# Side-chain changes in a nanobody against a Variovorax dioxygenase domain

The target was a prolyl 4-hydroxylase alpha subunit Fe(2+) 2OG dioxygenase domain-containing protein from an unclassified Variovorax, possibly just one domain of it.

Target sequence: MAGAAARRARATEFAWGAIQGQIVLPDEVAGAAREAGALAYAQAEAEEFCAESVVWLPDAAWMRLCEPLFPAGALLELGFVRTPGQRSRVYSTHGTDAHEDDEGSVFVLVLANDGLTFKQGRQSHRTAPGQWFVFNDRQTHLVKETARSSSYVFWHVPLSRM

Starting nanobody: QVKLQESGGGLVQPGESLTLSCAVSVRIPETMAVGWYRQAPGKQREMVASILGERLKFYLDSVKGRFTVSRDNTKNTVKLQMNSLKPEDTAIYYCNAVGANRYDERNYWGQGTQVTVSS

Predicted complex (target, then binder):
């Protein structure tokens, strides 16, 4: 059973931001992500949404919970490896403006999503918990909020191309 | 600068309880993760418990059900209630806090407090 999700995600042709796979999240991970997202949202609301729209969730437990989920084999088939020496992080966002960053290739595993949509180029998806993709953060992207949304909680891992 | 000071360590017998306390020099924001690590002689430091906000708690598997982490924002303290202590829990216990904004993502550590559970 271990690898069935990776096989379903296997694609020979890569597109930035396209959903590439699905991982069954352990209940502890999914539950913790929903609670952390609600906490981050409540904090942003208390600050009247004037603070940063993307918030790091700084707990070493996230690394222990998330590291076993990294789909190294599937990413290698897509031509990516984890960038040595770069830290990964779990973030929460209540939505962003369209923007660019400077990391390059980034793996994203969504841990919780209360109604927000990731967009890059032609890609647009209400990313379900457990879905993952690789996007190019140097190209315009955003996470679009809706009136009912609160948090999009994701594990962010810098990648290098082979 | 965040400063952390642990207290409450000591020598106890198996099955007994201890409460560790950590005084934090700043107001603890809801998004600051605060917790406890331990290091036994010859071993790597390991996370024992952490808390984000008042309710989101994480535990090392071997302490689940025995240890409870909590925070009191009015006193800027974090506590670790340790029940049913075992000789395997013997270690120096460190309080840890992690800054949670783009200006301060550093780990802050206390000096540690010894917990010894004699067989």
């Amino acid at each position: 059973m271990a690898g069935a999700a990776a096989r379903r995600a296997r694609a020979t042709e890569f597109a930035w931001g396209a959903i590439q796979g699905q991982i069954v999240l352990p209940d502890e991970v999914a539950g913790a992500a929903r609670e952390a997202g609600a906490l981050a949202y409540a904090q942003a609301e208390a600050e009247e949404f004037c603070a940063e729209s993307v918030v790091w969730l700084p707990d070493a437990a996230w690394m222990r919970l998330c590291e076993p989920l990294f789909p190294a084999g599937a990413l290698l088939e897509l031509g990516f490896v984890r960038t040595p020496g770069q830290r990964s992080r779990v973030y929460s966002t209540h939505g962003t403006d369209a923007h660019e960053d400077d990391e390059g290739s980034v793996f994203v595993l969504v841990l919780a999503n209360d109604g927000l949509t990731f967009k890059q180029g032609r890609q647009s998806h209400r990313t379900a918990p457990g879905q993952w993709f690789v996007f190019n953060d140097r190209q315009t992207h955003l996470v679009k909020e809706t009136a009912r949304s609160s948090s999009y909680v994701f594990w962010h891992v810098p990648l290098s191309r082979m | 600068q965040v400063k952390l000071q642990e207290s409450g360590g000591g020598l106890v017998q198996p099955g007994e309880s201890l409460t560790l306390s950590c005084a934090v020099s700043v107001r603890i924001p809801e998004t600051m993760a605060v917790g406890w690590y331990r290091q036994a002689p010859g071993k790597q430091r390991e996370m024992v418990a952490s808390i984000l906000g008042e309710r989101l708690k994480f535990y090392l598997d071997s302490v689940k059900g025995r240890f409870t982490v909590s925070r009191d924002n009015t006193k800027n303290t974090v506590k670790l209630q340790m029940n049913s202590l075992k000789p395997e829990d013997t270690a120096i216990y460190y309080c840890n806090a992690v800054g949670a904004n783009r200006y301060d993502e550093r780990n802050y550590w206390g000096q540690g407090t010894q917990v010894t559970v004699s067989s």

Numbering runs sequentially along each chain, without an antibody scheme. Every structure and reported effect came from computational prediction rather than measurement.

The nanobody's CDR2 lay against two target helices, spanning Glu28 to Gln43 and Ala60 to Leu65. CDR1 reached target Gln43 and the loop containing Pro58 and Asp59, while CDR3 covered target Trp56 and nearby charged residues. Each variant was compared with the parent sequence, the best design up to that point. Changed residues always belong to the nanobody.

## 1. Ser50→Lys + Arg102→His

Ser50 in CDR2 hydrogen-bonded to target Asp59, and Arg102 in CDR3 formed a salt bridge with target Glu52. The variant ranked worse and had no reliable pose. Lysine may have been too long for serine's place, and histidine is usually uncharged.

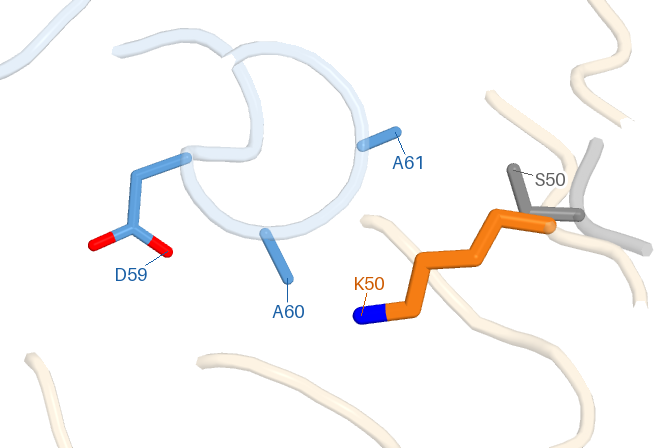
Ser50→Lys beside target Asp59, Ala60 and Ala61, with the old side chain gray, the new one orange and target residues blue. The close-ups each come from a single predicted structure, whose polar contacts are dashed; a bond that most other predictions lack is treated as absent in the text.

## 2. Leu56→Trp + Glu105→Val

Leu56 in CDR2 rested on target Ala32, Glu35 and Ala36. Glu105 in CDR3 touched target Trp56 and paired with target Arg87 and Arg89. The combination was predicted to be severely damaging. Its placement was uncertain, but valine cannot form salt bridges, and tryptophan may have crowded the helix.

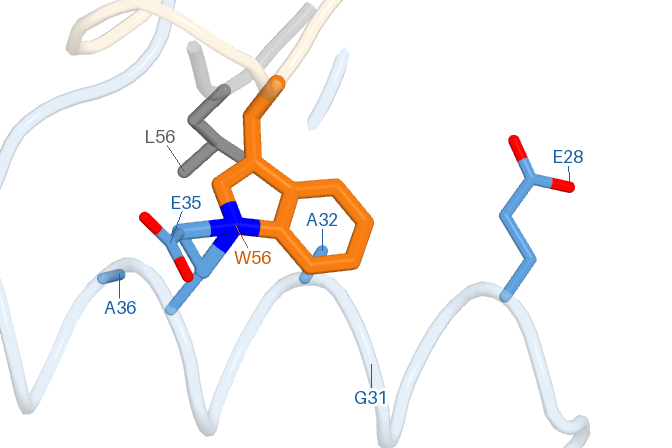
Leu56→Trp near target Glu28, Ala32, Glu35 and Ala36.

## 3. Leu56→Tyr + Gly99→Phe

Alongside the helix contact Leu56, this variant changed Gly99 in CDR3, which only grazed target Trp56 and Pro58. It ranked far worse, with no dependable pose. Either added ring could have been hard to accommodate.

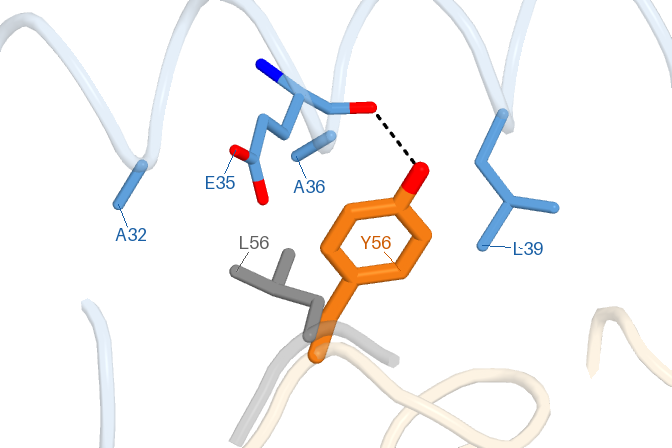
Leu56→Tyr near target Ala32, Glu35, Ala36 and Leu39.

## 4. Ala33→Leu + Arg102→Tyr

Ala33 in CDR1 sat against target Pro58 and Asp59, while Arg102 paired with target Glu52. Heavy damage was predicted, and the new contacts could not be established. Leucine may have overfilled the space by the loop, and tyrosine lacks arginine's charge.

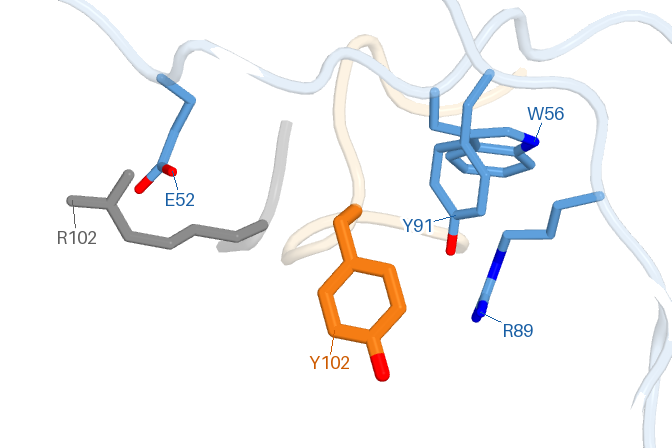
Arg102→Tyr laid onto the parent's pose, near target Glu52, Trp56, Arg89 and Tyr91.

## 5. Leu56→Trp + Val98→Ile

Leu56 lay on the target helix, and Val98 in CDR3 covered target Trp56 and Pro58. The pair ranked far worse and gave no trustworthy complex. Since valine to isoleucine is conservative, suspicion fell on tryptophan, though neither change was tested alone.

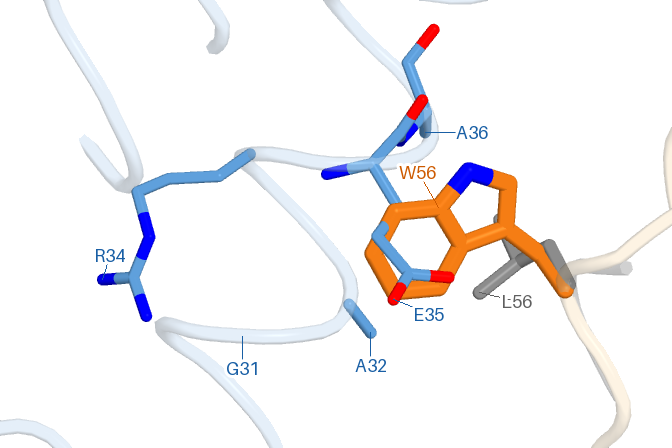
Leu56→Trp laid onto the parent's pose, near target Ala32, Arg34, Glu35 and Ala36.

## 6. Ala33→Gly + Phe58→Tyr

Ala33 touched the target loop, and Phe58 in CDR2 nestled among target Ala32, Asp59, Ala61, Trp62 and Leu65. The changes were predicted to be damaging, and the pose was uncertain. Glycine removed a packing methyl group, while tyrosine's hydroxyl may have suited the largely nonpolar pocket poorly.

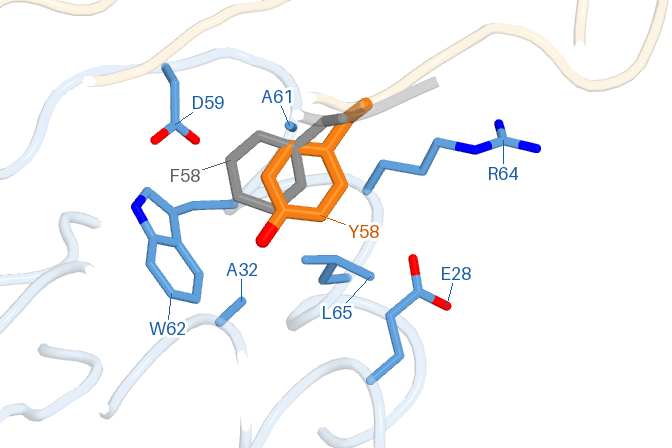
Phe58→Tyr among target Ala32, Asp59, Ala61, Trp62 and Leu65.

## 7. Tyr59→Asp + Glu105→Val

Tyr59 in CDR2 made a backbone hydrogen bond to target Arg64, and Glu105 paired with target Arg87 and Arg89. This variant ranked far worse, without a credible pose. Backbone bonds can survive substitution, so the missing salt bridges were a plausible cause, although tyrosine might also have supported the nanobody's fold.

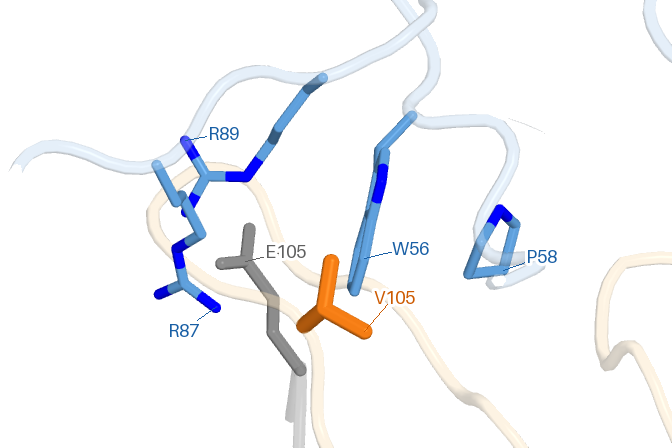
Glu105→Val laid onto the parent's pose, near target Trp56, Pro58, Arg87 and Arg89.

## 8. Arg55→Lys + Leu56→Trp

Arg55 in CDR2 brushed target Glu35, which Leu56 also contacted. The prediction was strongly damaging and left the placement unresolved. Tryptophan at 56 had now fared badly with three different partners, suggesting that it fitted the helix poorly.

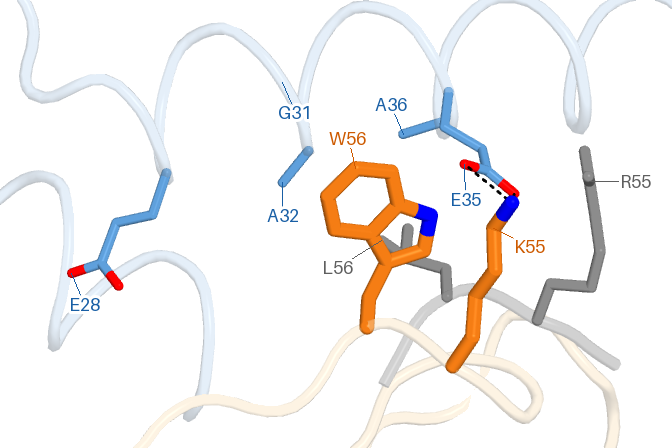
Arg55→Lys + Leu56→Trp near target Ala32, Glu35 and Ala36.

## 9. Leu56→Thr + Gly99→Val

Leu56 covered target Ala32, Glu35 and Ala36, whereas Gly99 had little contact. The result ranked worse, with no reliable pose. Threonine, shorter and more polar, may have covered the alanines less well, but valine's share was unknown.

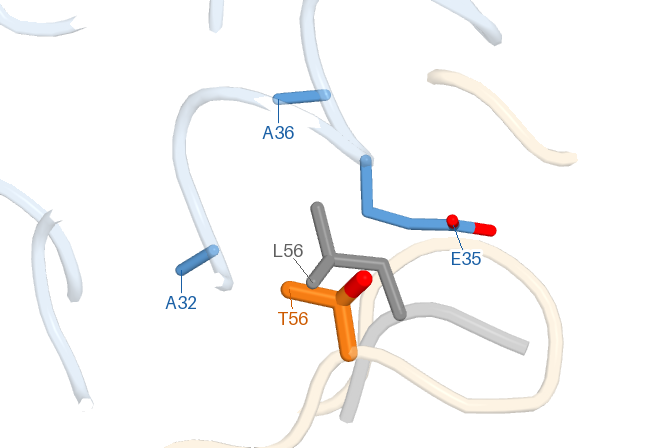
Leu56→Thr near target Ala32, Glu35 and Ala36.

## 10. Ser50→Gly + Gly53→Pro

Ser50 bonded to target Asp59, and Gly53 in CDR2 lightly touched target Leu39. Together the changes were predicted to be highly damaging. No convincing pose emerged. Glycine lacks serine's hydroxyl, and proline may have distorted the loop.

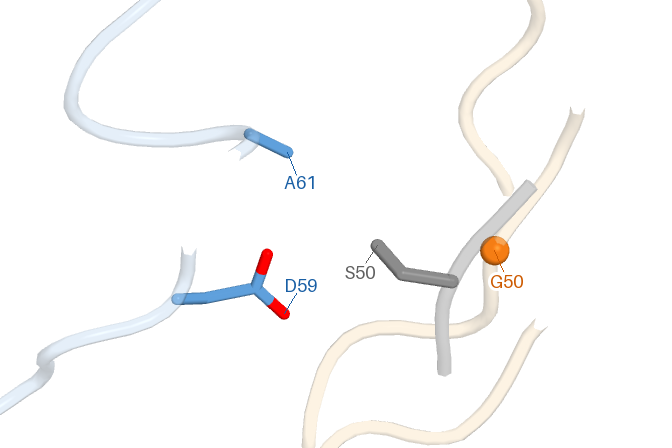
Ser50→Gly near target Asp59 and Ala61.

## 11. Gly53→Tyr + Gly99→Ile

Both glycines made marginal contacts, Gly53 with target Leu39 and Gly99 with target Trp56 and Pro58. The pair was predicted to be tolerated, ranking about level with the parent sequence, which was kept.

Tyr53 packed against target Leu39, Ala40 and Gln43, while Ile99 found no steady partner. Nanobody Arg55 gained a salt bridge to target Glu35, but nanobody Asp61 approached the like-charged target Glu28. Nanobody Leu52, Val98 and Arg102 each lost a packing contact, and Ala100 gained one. Gains and losses apparently cancelled.

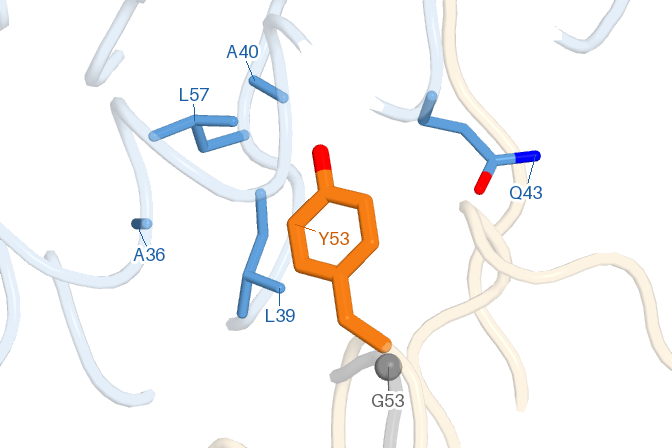
Gly53→Tyr near target Ala36, Leu39, Ala40, Gln43 and Leu57.

## 12. Leu52→Met + Arg55→Ser

Leu52 in CDR2 leaned on target Leu39, and Arg55 scarcely reached target Glu35. This variant ranked better and became the parent sequence.

Met52 kept the Leu39 contact, and Ser55 hydrogen-bonded to Glu35. Nanobody Leu56 gained a backbone hydrogen bond to Glu35 and packing against Leu39. A flexible methionine and a small serine may have let CDR2 settle closer to the helix, though their contributions could not be separated.

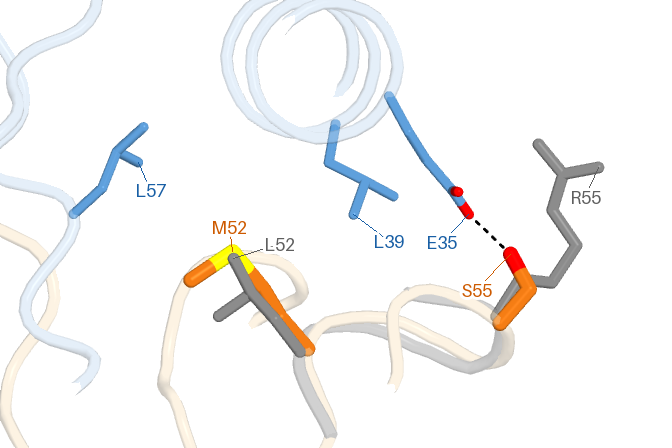
Leu52→Met + Arg55→Ser near target Glu35, Leu39 and Leu57.

## 13. Leu56→Phe + Arg102→Phe

Leu56 now touched target Ala32, Glu35, Ala36 and Leu39, and Arg102 still paired with target Glu52. The variant ranked far below the new parent sequence and could not be placed reliably. As before, a ring may have fitted poorly at 56, and the lost charge at 102 may have added to the cost.

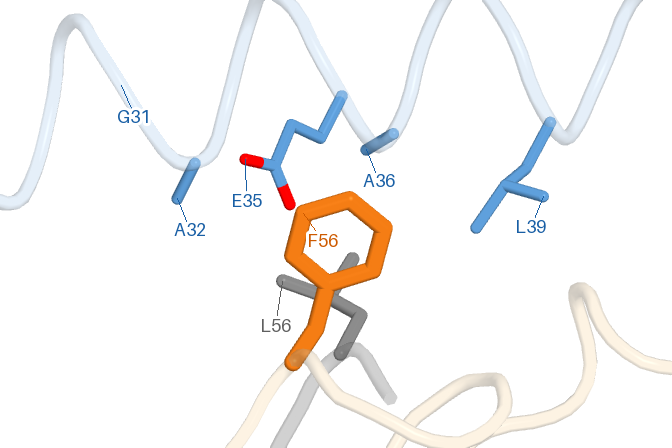
Leu56→Phe near target Ala32, Glu35, Ala36 and Leu39.

## 14. Phe58→His + Gly99→Thr

Phe58 filled the pocket by target Trp62 and Leu65, while Gly99 skimmed target Trp56 and Pro58. The changes were predicted to be very damaging.

His58 retained only target Ala61, and Thr99 made no consistent contact. Nanobody Met47 gained packing on target Ala60. The smaller, more polar histidine probably filled the pocket poorly.

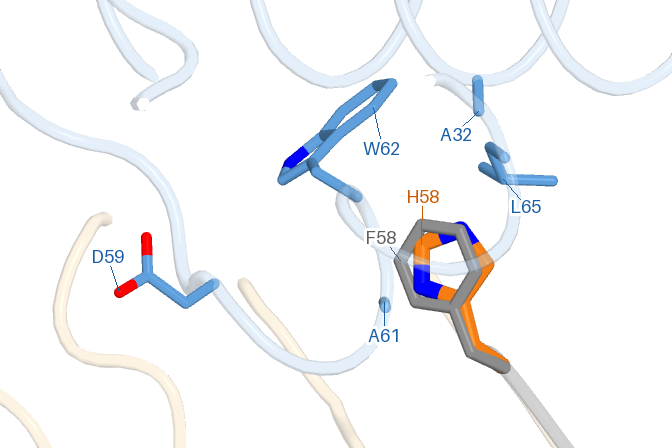
Phe58→His among target Ala32, Asp59, Ala61, Trp62 and Leu65.

## 15. Glu30→Leu + Ala33→Thr

Glu30 in CDR1 made a backbone hydrogen bond to target Gln43, and Ala33 rested on target Asp59. The pair was predicted to be strongly advantageous and was carried forward.

Leu30 preserved the backbone bond and added packing on target Ala42 and Gln43. Thr33 stayed against Asp59, while nanobody Leu56 lost its contact with target Leu39. Leucine's nonpolar coverage of the helix was a plausible benefit, as was removing a negative charge near an acidic surface, but threonine may also have contributed.

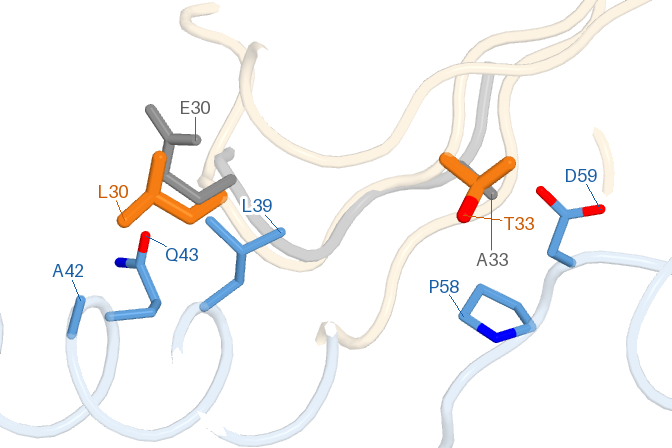
Glu30→Leu + Ala33→Thr near target Leu39, Ala42, Gln43, Pro58 and Asp59.

## What the target wanted

The best design carried Glu30→Leu + Ala33→Thr + Leu52→Met + Arg55→Ser. It ranked far better than the start, with a confidently predicted interface.

Final nanobody: QVKLQESGGGLVQPGESLTLSCAVSVRIPLTMTVGWYRQAPGKQREMVASIMGESLKFYLDSVKGRFTVSRDNTKNTVKLQMNSLKPEDTAIYYCNAVGANRYDERNYWGQGTQVTVSS

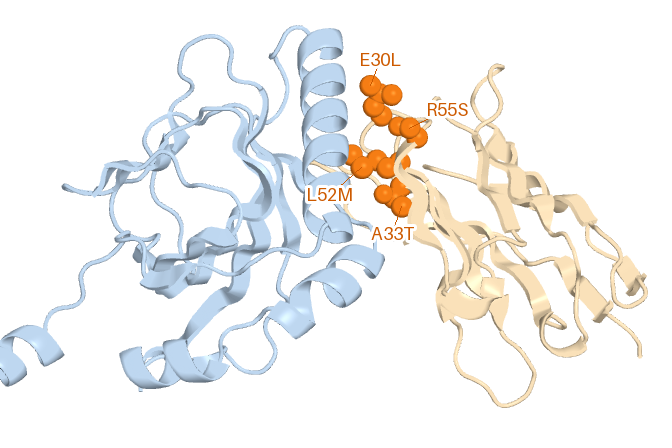
The final complex, with the target pale blue, the nanobody pale orange and the changed side chains as orange spheres.

The predictions favored nonpolar, nonaromatic side chains at nanobody positions 30, 52 and 56, along the target helix from Ala32 to Gln43, with Phe58 in the adjoining pocket. They favored small hydroxyl-bearing residues beside the target's acids: Ser50 and Thr33 at Asp59, and Ser55 at Glu35. Nanobody Thr31 added packing on target Ala40, Gln43 and Val55. In CDR3, Val98 covered target Trp56 and Pro58, and Glu105 supplied a negative charge opposite target Arg89.

The predictions disfavored variants with rings or threonine at 56, polar rings at 58, leucine or glycine at 33, or replacements of Ser50, Arg102 or Glu105, although Arg102's salt bridge was not among the final contacts. Enlarging Gly99 never accompanied a gain. Because all changes came in pairs, these preferences remained inferences about the individual positions.